# Mutational analysis of a minibinder designed against a DUF3168 domain-containing protein

The starting design was a 93-residue helical minibinder that rested its first two helices against the strands and an adjoining loop of the target, a DUF3168 domain-containing protein.

Target sequence: MTTATTTVIAELARRVGVPVSSRMPGTPKPQAFIIVSRIGGGMEDWAIRGPRFLVECYAHTELDAEALAETVYEAWVRMRSGQIQSTTIDTLTRYDDPDPKLCRFQFTGGVRLLAH

Starting binder sequence: GEPLPKEKAERVIPSIRQRVDIYRMAEKGGDPESLKGLMERHLGSAQYFFDMYKKQVPEAEEVPPLDIENMSAEEIIAIIQKNLDLVAEKLKQ

All structures and binding effects described here were computed rather than measured, and they may be mistaken.

On binder helix 1, Lys8 and Arg11 formed salt bridges with target Asp96, while Pro14, Ser15 and Gln18 lay against target Tyr95. On helix 2, Leu38 contacted target Ser37 and Leu54, Arg41 paired with target Glu56, and Ser45, Tyr48 and Phe49 gathered around target Pro98. Each step was compared with the parent sequence, meaning the best design up to that point. Residues belong to the binder unless labelled as the target's.

1. Q18N shortened a helix 1 amide that lay against target Tyr95. In the computational screen, it was predicted to strengthen binding, and it entered the parent sequence. Asn18 kept that contact and added a hydrogen bond to target Gln106, while Ile22 reached target Leu54 and Ala26 reached target Ile39. The shorter amide probably suited the spacing here, letting the helix settle against the strands.

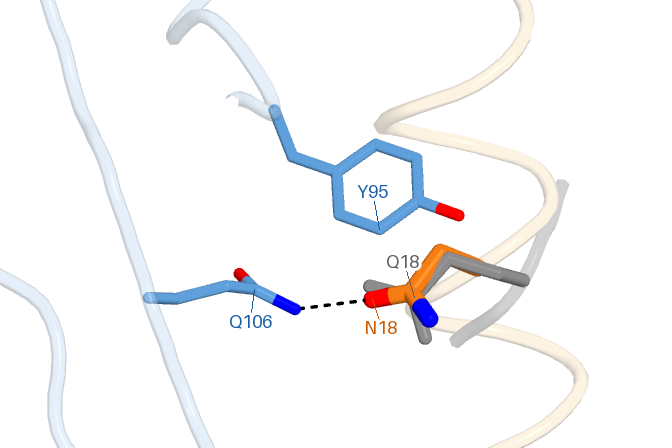
Q18N beside target Tyr95 and Gln106, with the old side chain in gray, the new one in orange and target residues in blue. Throughout, dashed lines are the polar contacts of just the one model drawn; some don't hold up in repeat predictions, and the text doesn't count them.

2. N18Y replaced the asparagine bonded to target Gln106, and Y48V removed a ring resting on target Pro98 and Pro100. With both introduced, the design became a much weaker binder in the prediction and was discarded. No reliable pose emerged. Crowding at position 18 or lost proline packing could have been responsible.

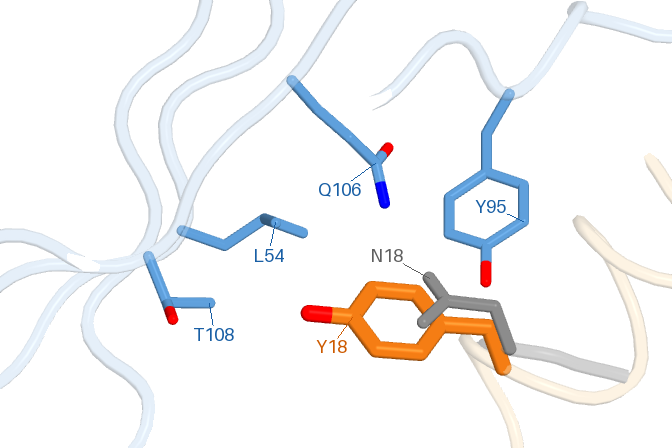
N18Y with target Leu54, Tyr95, Gln106 and Thr108.

3. I22M and A26F altered residues touching target Ile39, R41K altered the partner of target Glu56, and F49I removed a ring from target Pro98. When these were put into the binder, predicted affinity fell sharply, so the parent sequence stood. The variant could not be placed with confidence. Lysine may have failed to reproduce the hydrogen bonds from Arg41 to target Ser37 and Tyr58, although no mutation was isolated.

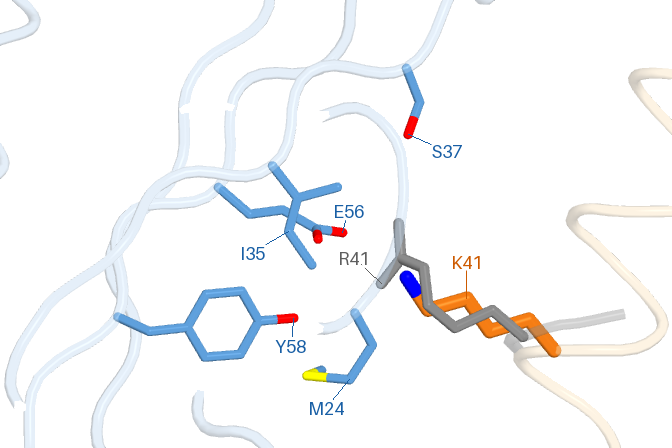
R41K, with the variant laid onto the parent's pose, near target Met24, Ile35, Ser37, Glu56 and Tyr58.

4. I16M, A26L, L35E and R41K changed residues that, respectively, grazed target Pro98, touched target Ile39, made no lasting contact and paired with target Glu56. Introduced together, they greatly impaired modelled binding and were not kept. The binding pose was again uncertain. Like step 3, this variant enlarged Ala26 and replaced Arg41, so either change may have contributed.

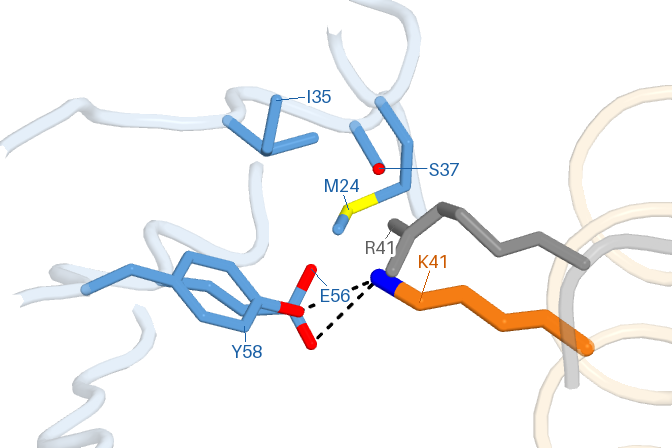
R41K with target Met24, Ile35, Ser37, Glu56 and Tyr58.

5. K8M and R19K changed the salt-bridge partners of target Asp96 and Glu56, I22L changed a contact with target Ile39 and Leu54, and S34P changed one with target Arg38. The computed verdict was much worse binding, and the set was dropped. Both salt bridges disappeared, although Arg11 and His42 engaged the same acids, and Leu22 no longer reached target Ile39. These losses, or strain from proline in helix 2, could explain the decline.

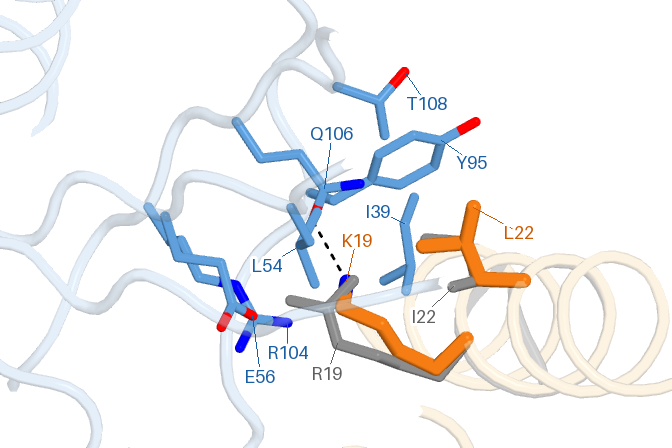
R19K and I22L near target Ile39, Leu54, Glu56, Arg104 and Gln106.

6. S15L and N18D replaced hydrogen-bonding residues beside target Tyr95, S34E changed a contact with target Arg38, and L38N changed a residue brushing target Ser37, Ile39 and Leu54. Overall, they pushed predicted binding far downward and were rejected. No dependable pose was obtained. Neither leucine nor aspartate normally donates a side-chain hydrogen bond, which may have loosened helix 1.

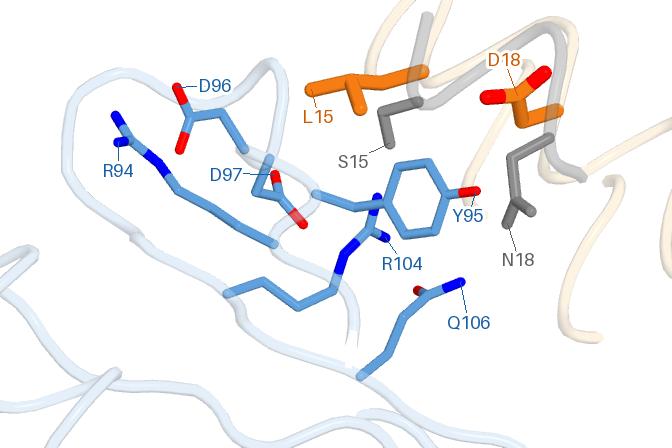
S15L and N18D near target Tyr95, Asp96, Arg104 and Gln106.

7. K8R replaced a lysine that paired with target Asp96 and bonded to the backbone of target Leu102. It was predicted to leave binding about unchanged, and the parent sequence was retained. Arg8 kept those interactions and also bonded to the backbone of target Asp97 and Asp99. Its closeness to the positively charged target Arg94 may have offset the gain.

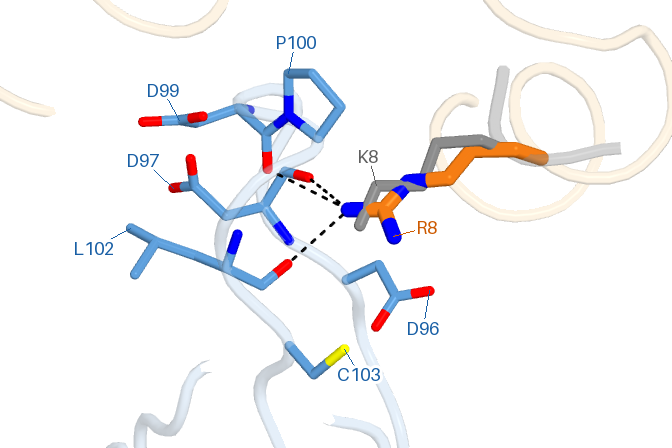
K8R with target Asp96, Asp97, Asp99 and Leu102.

8. K8R, at target Asp96, was combined with V12L and F49L, both at target Pro98, and G30A, in a loop grazing target Ile39 and Gly40. Once these were introduced, the design was expected to be a weaker binder and was set aside. Ala30 settled on target Ile39, but Leu12 only brushed the target and Leu49 lost steady contact. Since K8R alone had been neutral, poorer packing around target Pro98 was a plausible cause.

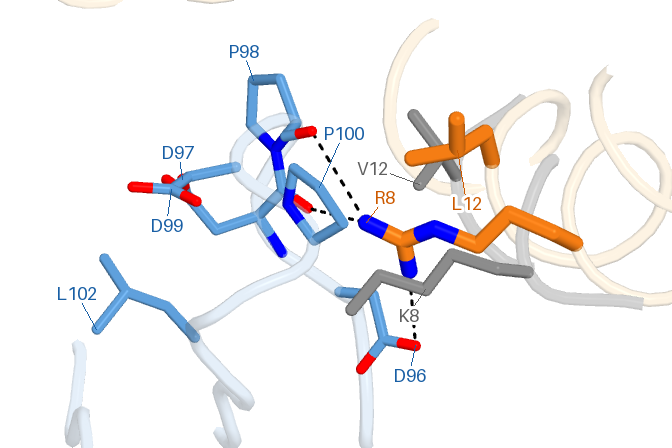
K8R and V12L near target Asp96, Asp97, Pro98 and Pro100.

9. N18A removed the amide bonded to target Gln106, and A26V enlarged the residue against target Ile39. With this pair in the binder, computed affinity fell, and neither was kept. Ala18 still touched target Tyr95 but made no hydrogen bond, and Val26 lost its hold on the target. Either loss could have accounted for the result.

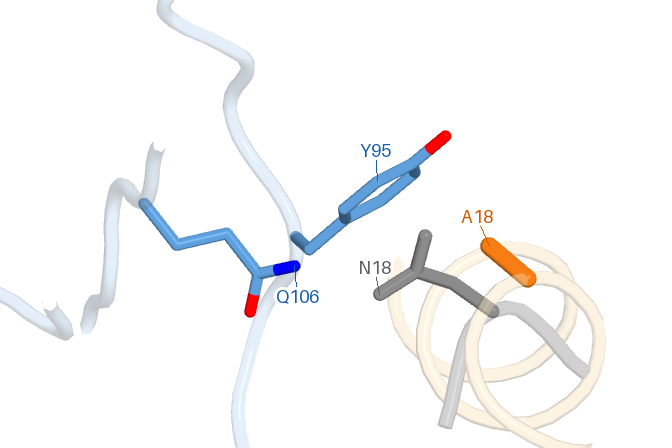
N18A with target Tyr95 and Gln106.

10. N18M alone replaced the asparagine that contacted target Tyr95 and Gln106. In this binder it severely impaired predicted binding, so Asn18 stayed. Met18 kept the tyrosine contact without the hydrogen bond, and the neighbouring packing gained in step 1 disappeared. This suggested that hydrophobic contact could not substitute for a short amide here.

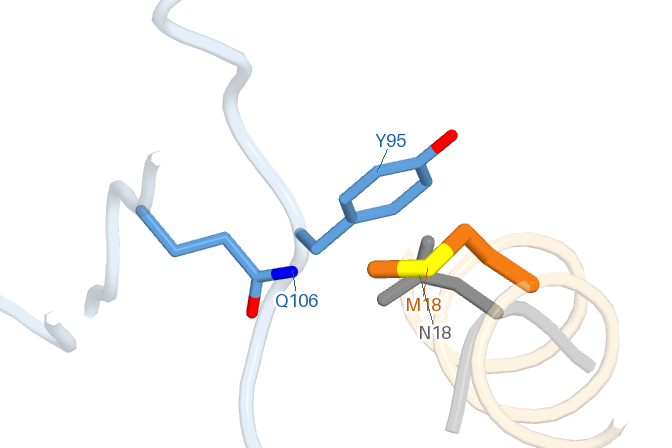
N18M with target Tyr95 and Gln106.

11. K8R, at target Asp96, was joined by V20I and K36E, at sites without stable target contact, and S45A, at a serine grazing target Asp97 and Pro98. The modelled verdict was improved binding, and all four entered the parent sequence. Arg8 bonded to the target loop backbone as in step 7, Ala45 rested on target Pro98, and Glu36 just reached target Arg23. Arg19 switched from target Glu56 to target Asp97. Alanine may have suited both the helix and the nonpolar proline, and glutamate the nearby positive charge, but no single mutation could be credited.

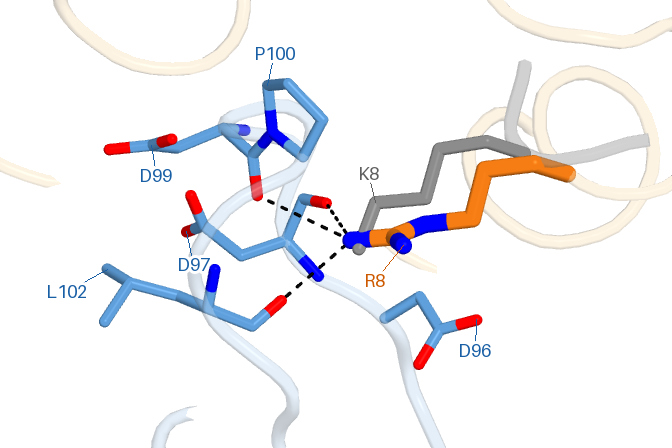
K8R with target Asp96, Asp97, Asp99, Pro100 and Leu102.

12. N83V changed a helix 3 residue with no persistent target contact. It pushed computed binding steeply downward and was not adopted. Val83 also stayed off the target, yet Leu4 left target Pro100 and Arg19 returned to target Glu56. The contacts offered no direct explanation, although a β-branched residue may have disturbed the binder's helical fold.

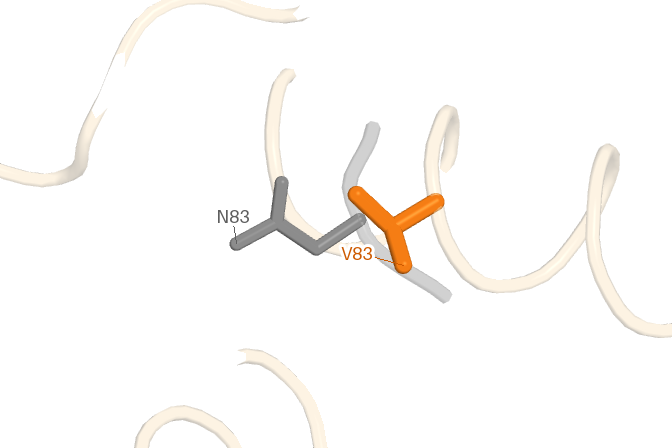
N83V, with no target residue close enough to be drawn.

13. L4A trimmed a loop residue lying on target Pro100. In the screen it was predicted to weaken binding, and Leu4 was retained. Ala4 made no steady contact, and Arg8 lost its packing with target Asp96 and its bond to target Leu102. The longer hydrophobic side chain probably steadied this end of the interface.

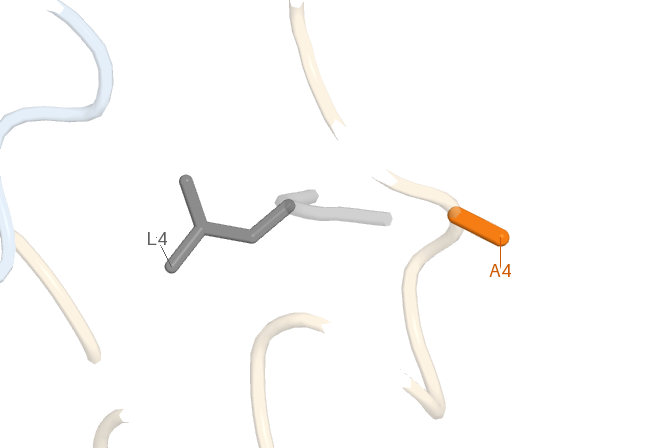
L4A, with the old binder laid onto the new pose and no target residue near enough to show.

14. N18F replaced the amide at target Tyr95 and Gln106, and R19Q replaced an arginine that paired with target Asp97 and lay against target Arg104. With both in place, the design became a far weaker binder in the model and was discarded. Phe18 packed without hydrogen bonding, while Gln19 bonded to target Gln106 but formed no salt bridge. The result agreed with a preference for Asn18, though the lost charge may also have mattered.

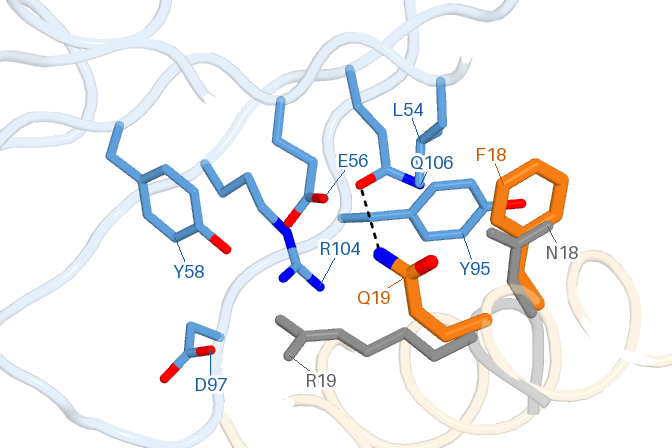
N18F and R19Q near target Tyr95, Asp97, Arg104 and Gln106.

15. F50L, in helix 2, and M71H, in a loop, changed residues that had no lasting target contact. When they were put into the binder, predicted affinity rose, and both joined the parent sequence. Neither new residue engaged the target, but His42 gained a hydrogen bond to target Glu56. The benefit was presumably indirect, perhaps through a shift of helix 2, and could not be assigned to either mutation.

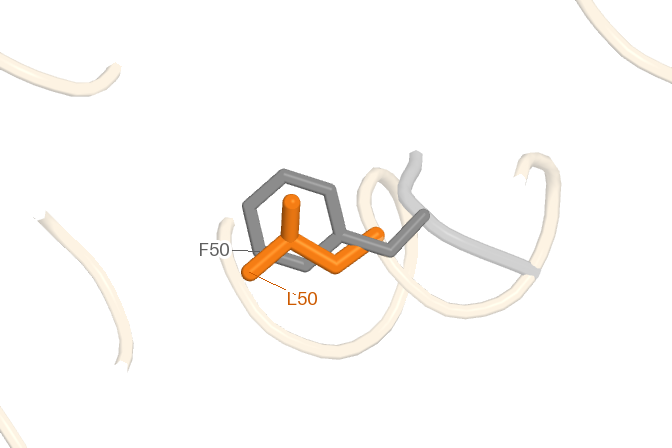
F50L, with no target residue within drawing range.

16. A26L enlarged the helix 1 alanine resting on target Ile39. Introduced alone, it strongly impaired modelled binding and was rejected. Leu26 still touched that isoleucine, but Ile22 no longer did. Gly29 also lost its backbone hydrogen bond to target Gly40, and Asp31 its bond to target Thr5. The extra bulk probably propped this end of the helix away from the target.

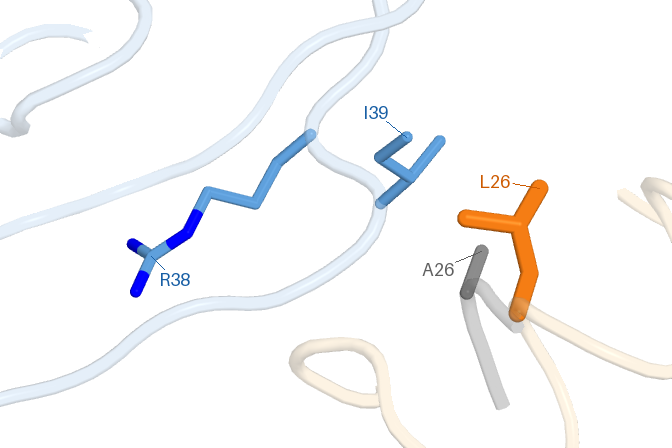
A26L with target Arg38 and Ile39.

17. S15D replaced a serine that lay against target Tyr95 and bonded to the backbone of target Asp96. The predicted verdict was much worse binding, so Ser15 remained. Asp15 kept the tyrosine contact but lost the hydrogen bond, and Leu4 slipped off target Pro100. A carboxylate likely suited this acidic loop poorly, bringing like charge where a hydrogen-bond donor had been.

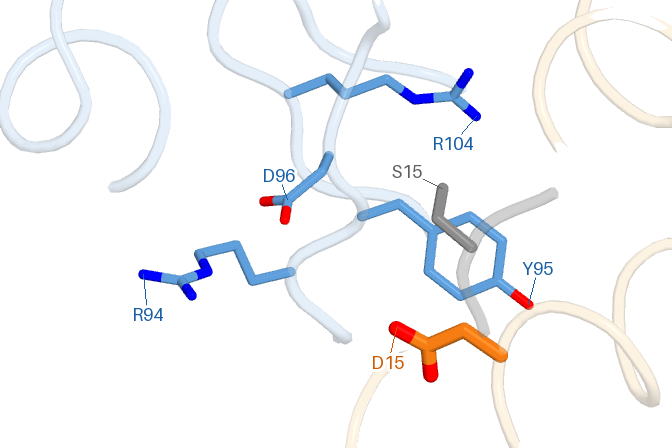
S15D with target Arg94, Tyr95, Asp96 and Arg104.

The best design overall arose in step 15 and was predicted to bind far better than the starting design. It carried K8R, Q18N, V20I, K36E, S45A, F50L and M71H.

Final binder sequence: GEPLPKERAERVIPSIRNRIDIYRMAEKGGDPESLEGLMERHLGAAQYFLDMYKKQVPEAEEVPPLDIENHSAEEIIAIIQKNLDLVAEKLKQ

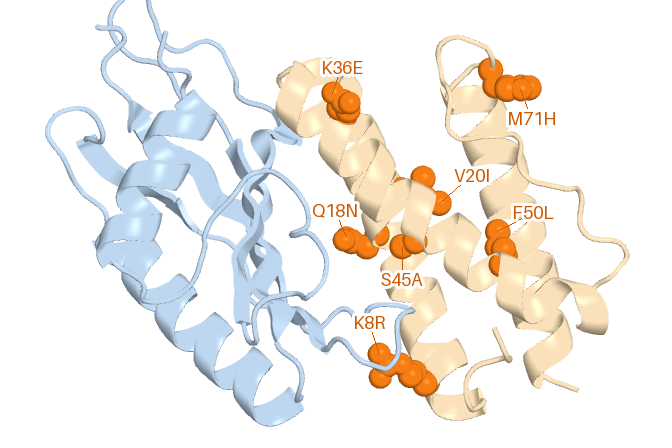
The whole final complex, with the target in pale blue, the binder in pale orange and side chains that differ from the start as orange spheres.

Along the target's acidic loop, the predictions favored a sizeable hydrophobic residue at position 4 for target Pro100, basic residues at 8 and 11, and a small hydrogen-bond donor at 15. Val12, Ala45 and the rings of Tyr48 and Phe49 supplied nonpolar packing around target Pro98. Over the strands, the predictions favored asparagine at 18 for target Gln106, and Ile22 with a small residue at 26 against target Ile39. The best model also paired Arg19 with target Asp97, Arg41 and His42 with target Glu56, and Glu33, Glu36 and Glu40 with target Arg23, although none of these positions was tested alone.

The predictions disfavored hydrophobic replacement of Asn18, bulk at 26, negative charge at 15 and shortening of Leu4. They also argued against treating positions outside the interface as free to vary, since mutations there moved computed binding in both directions.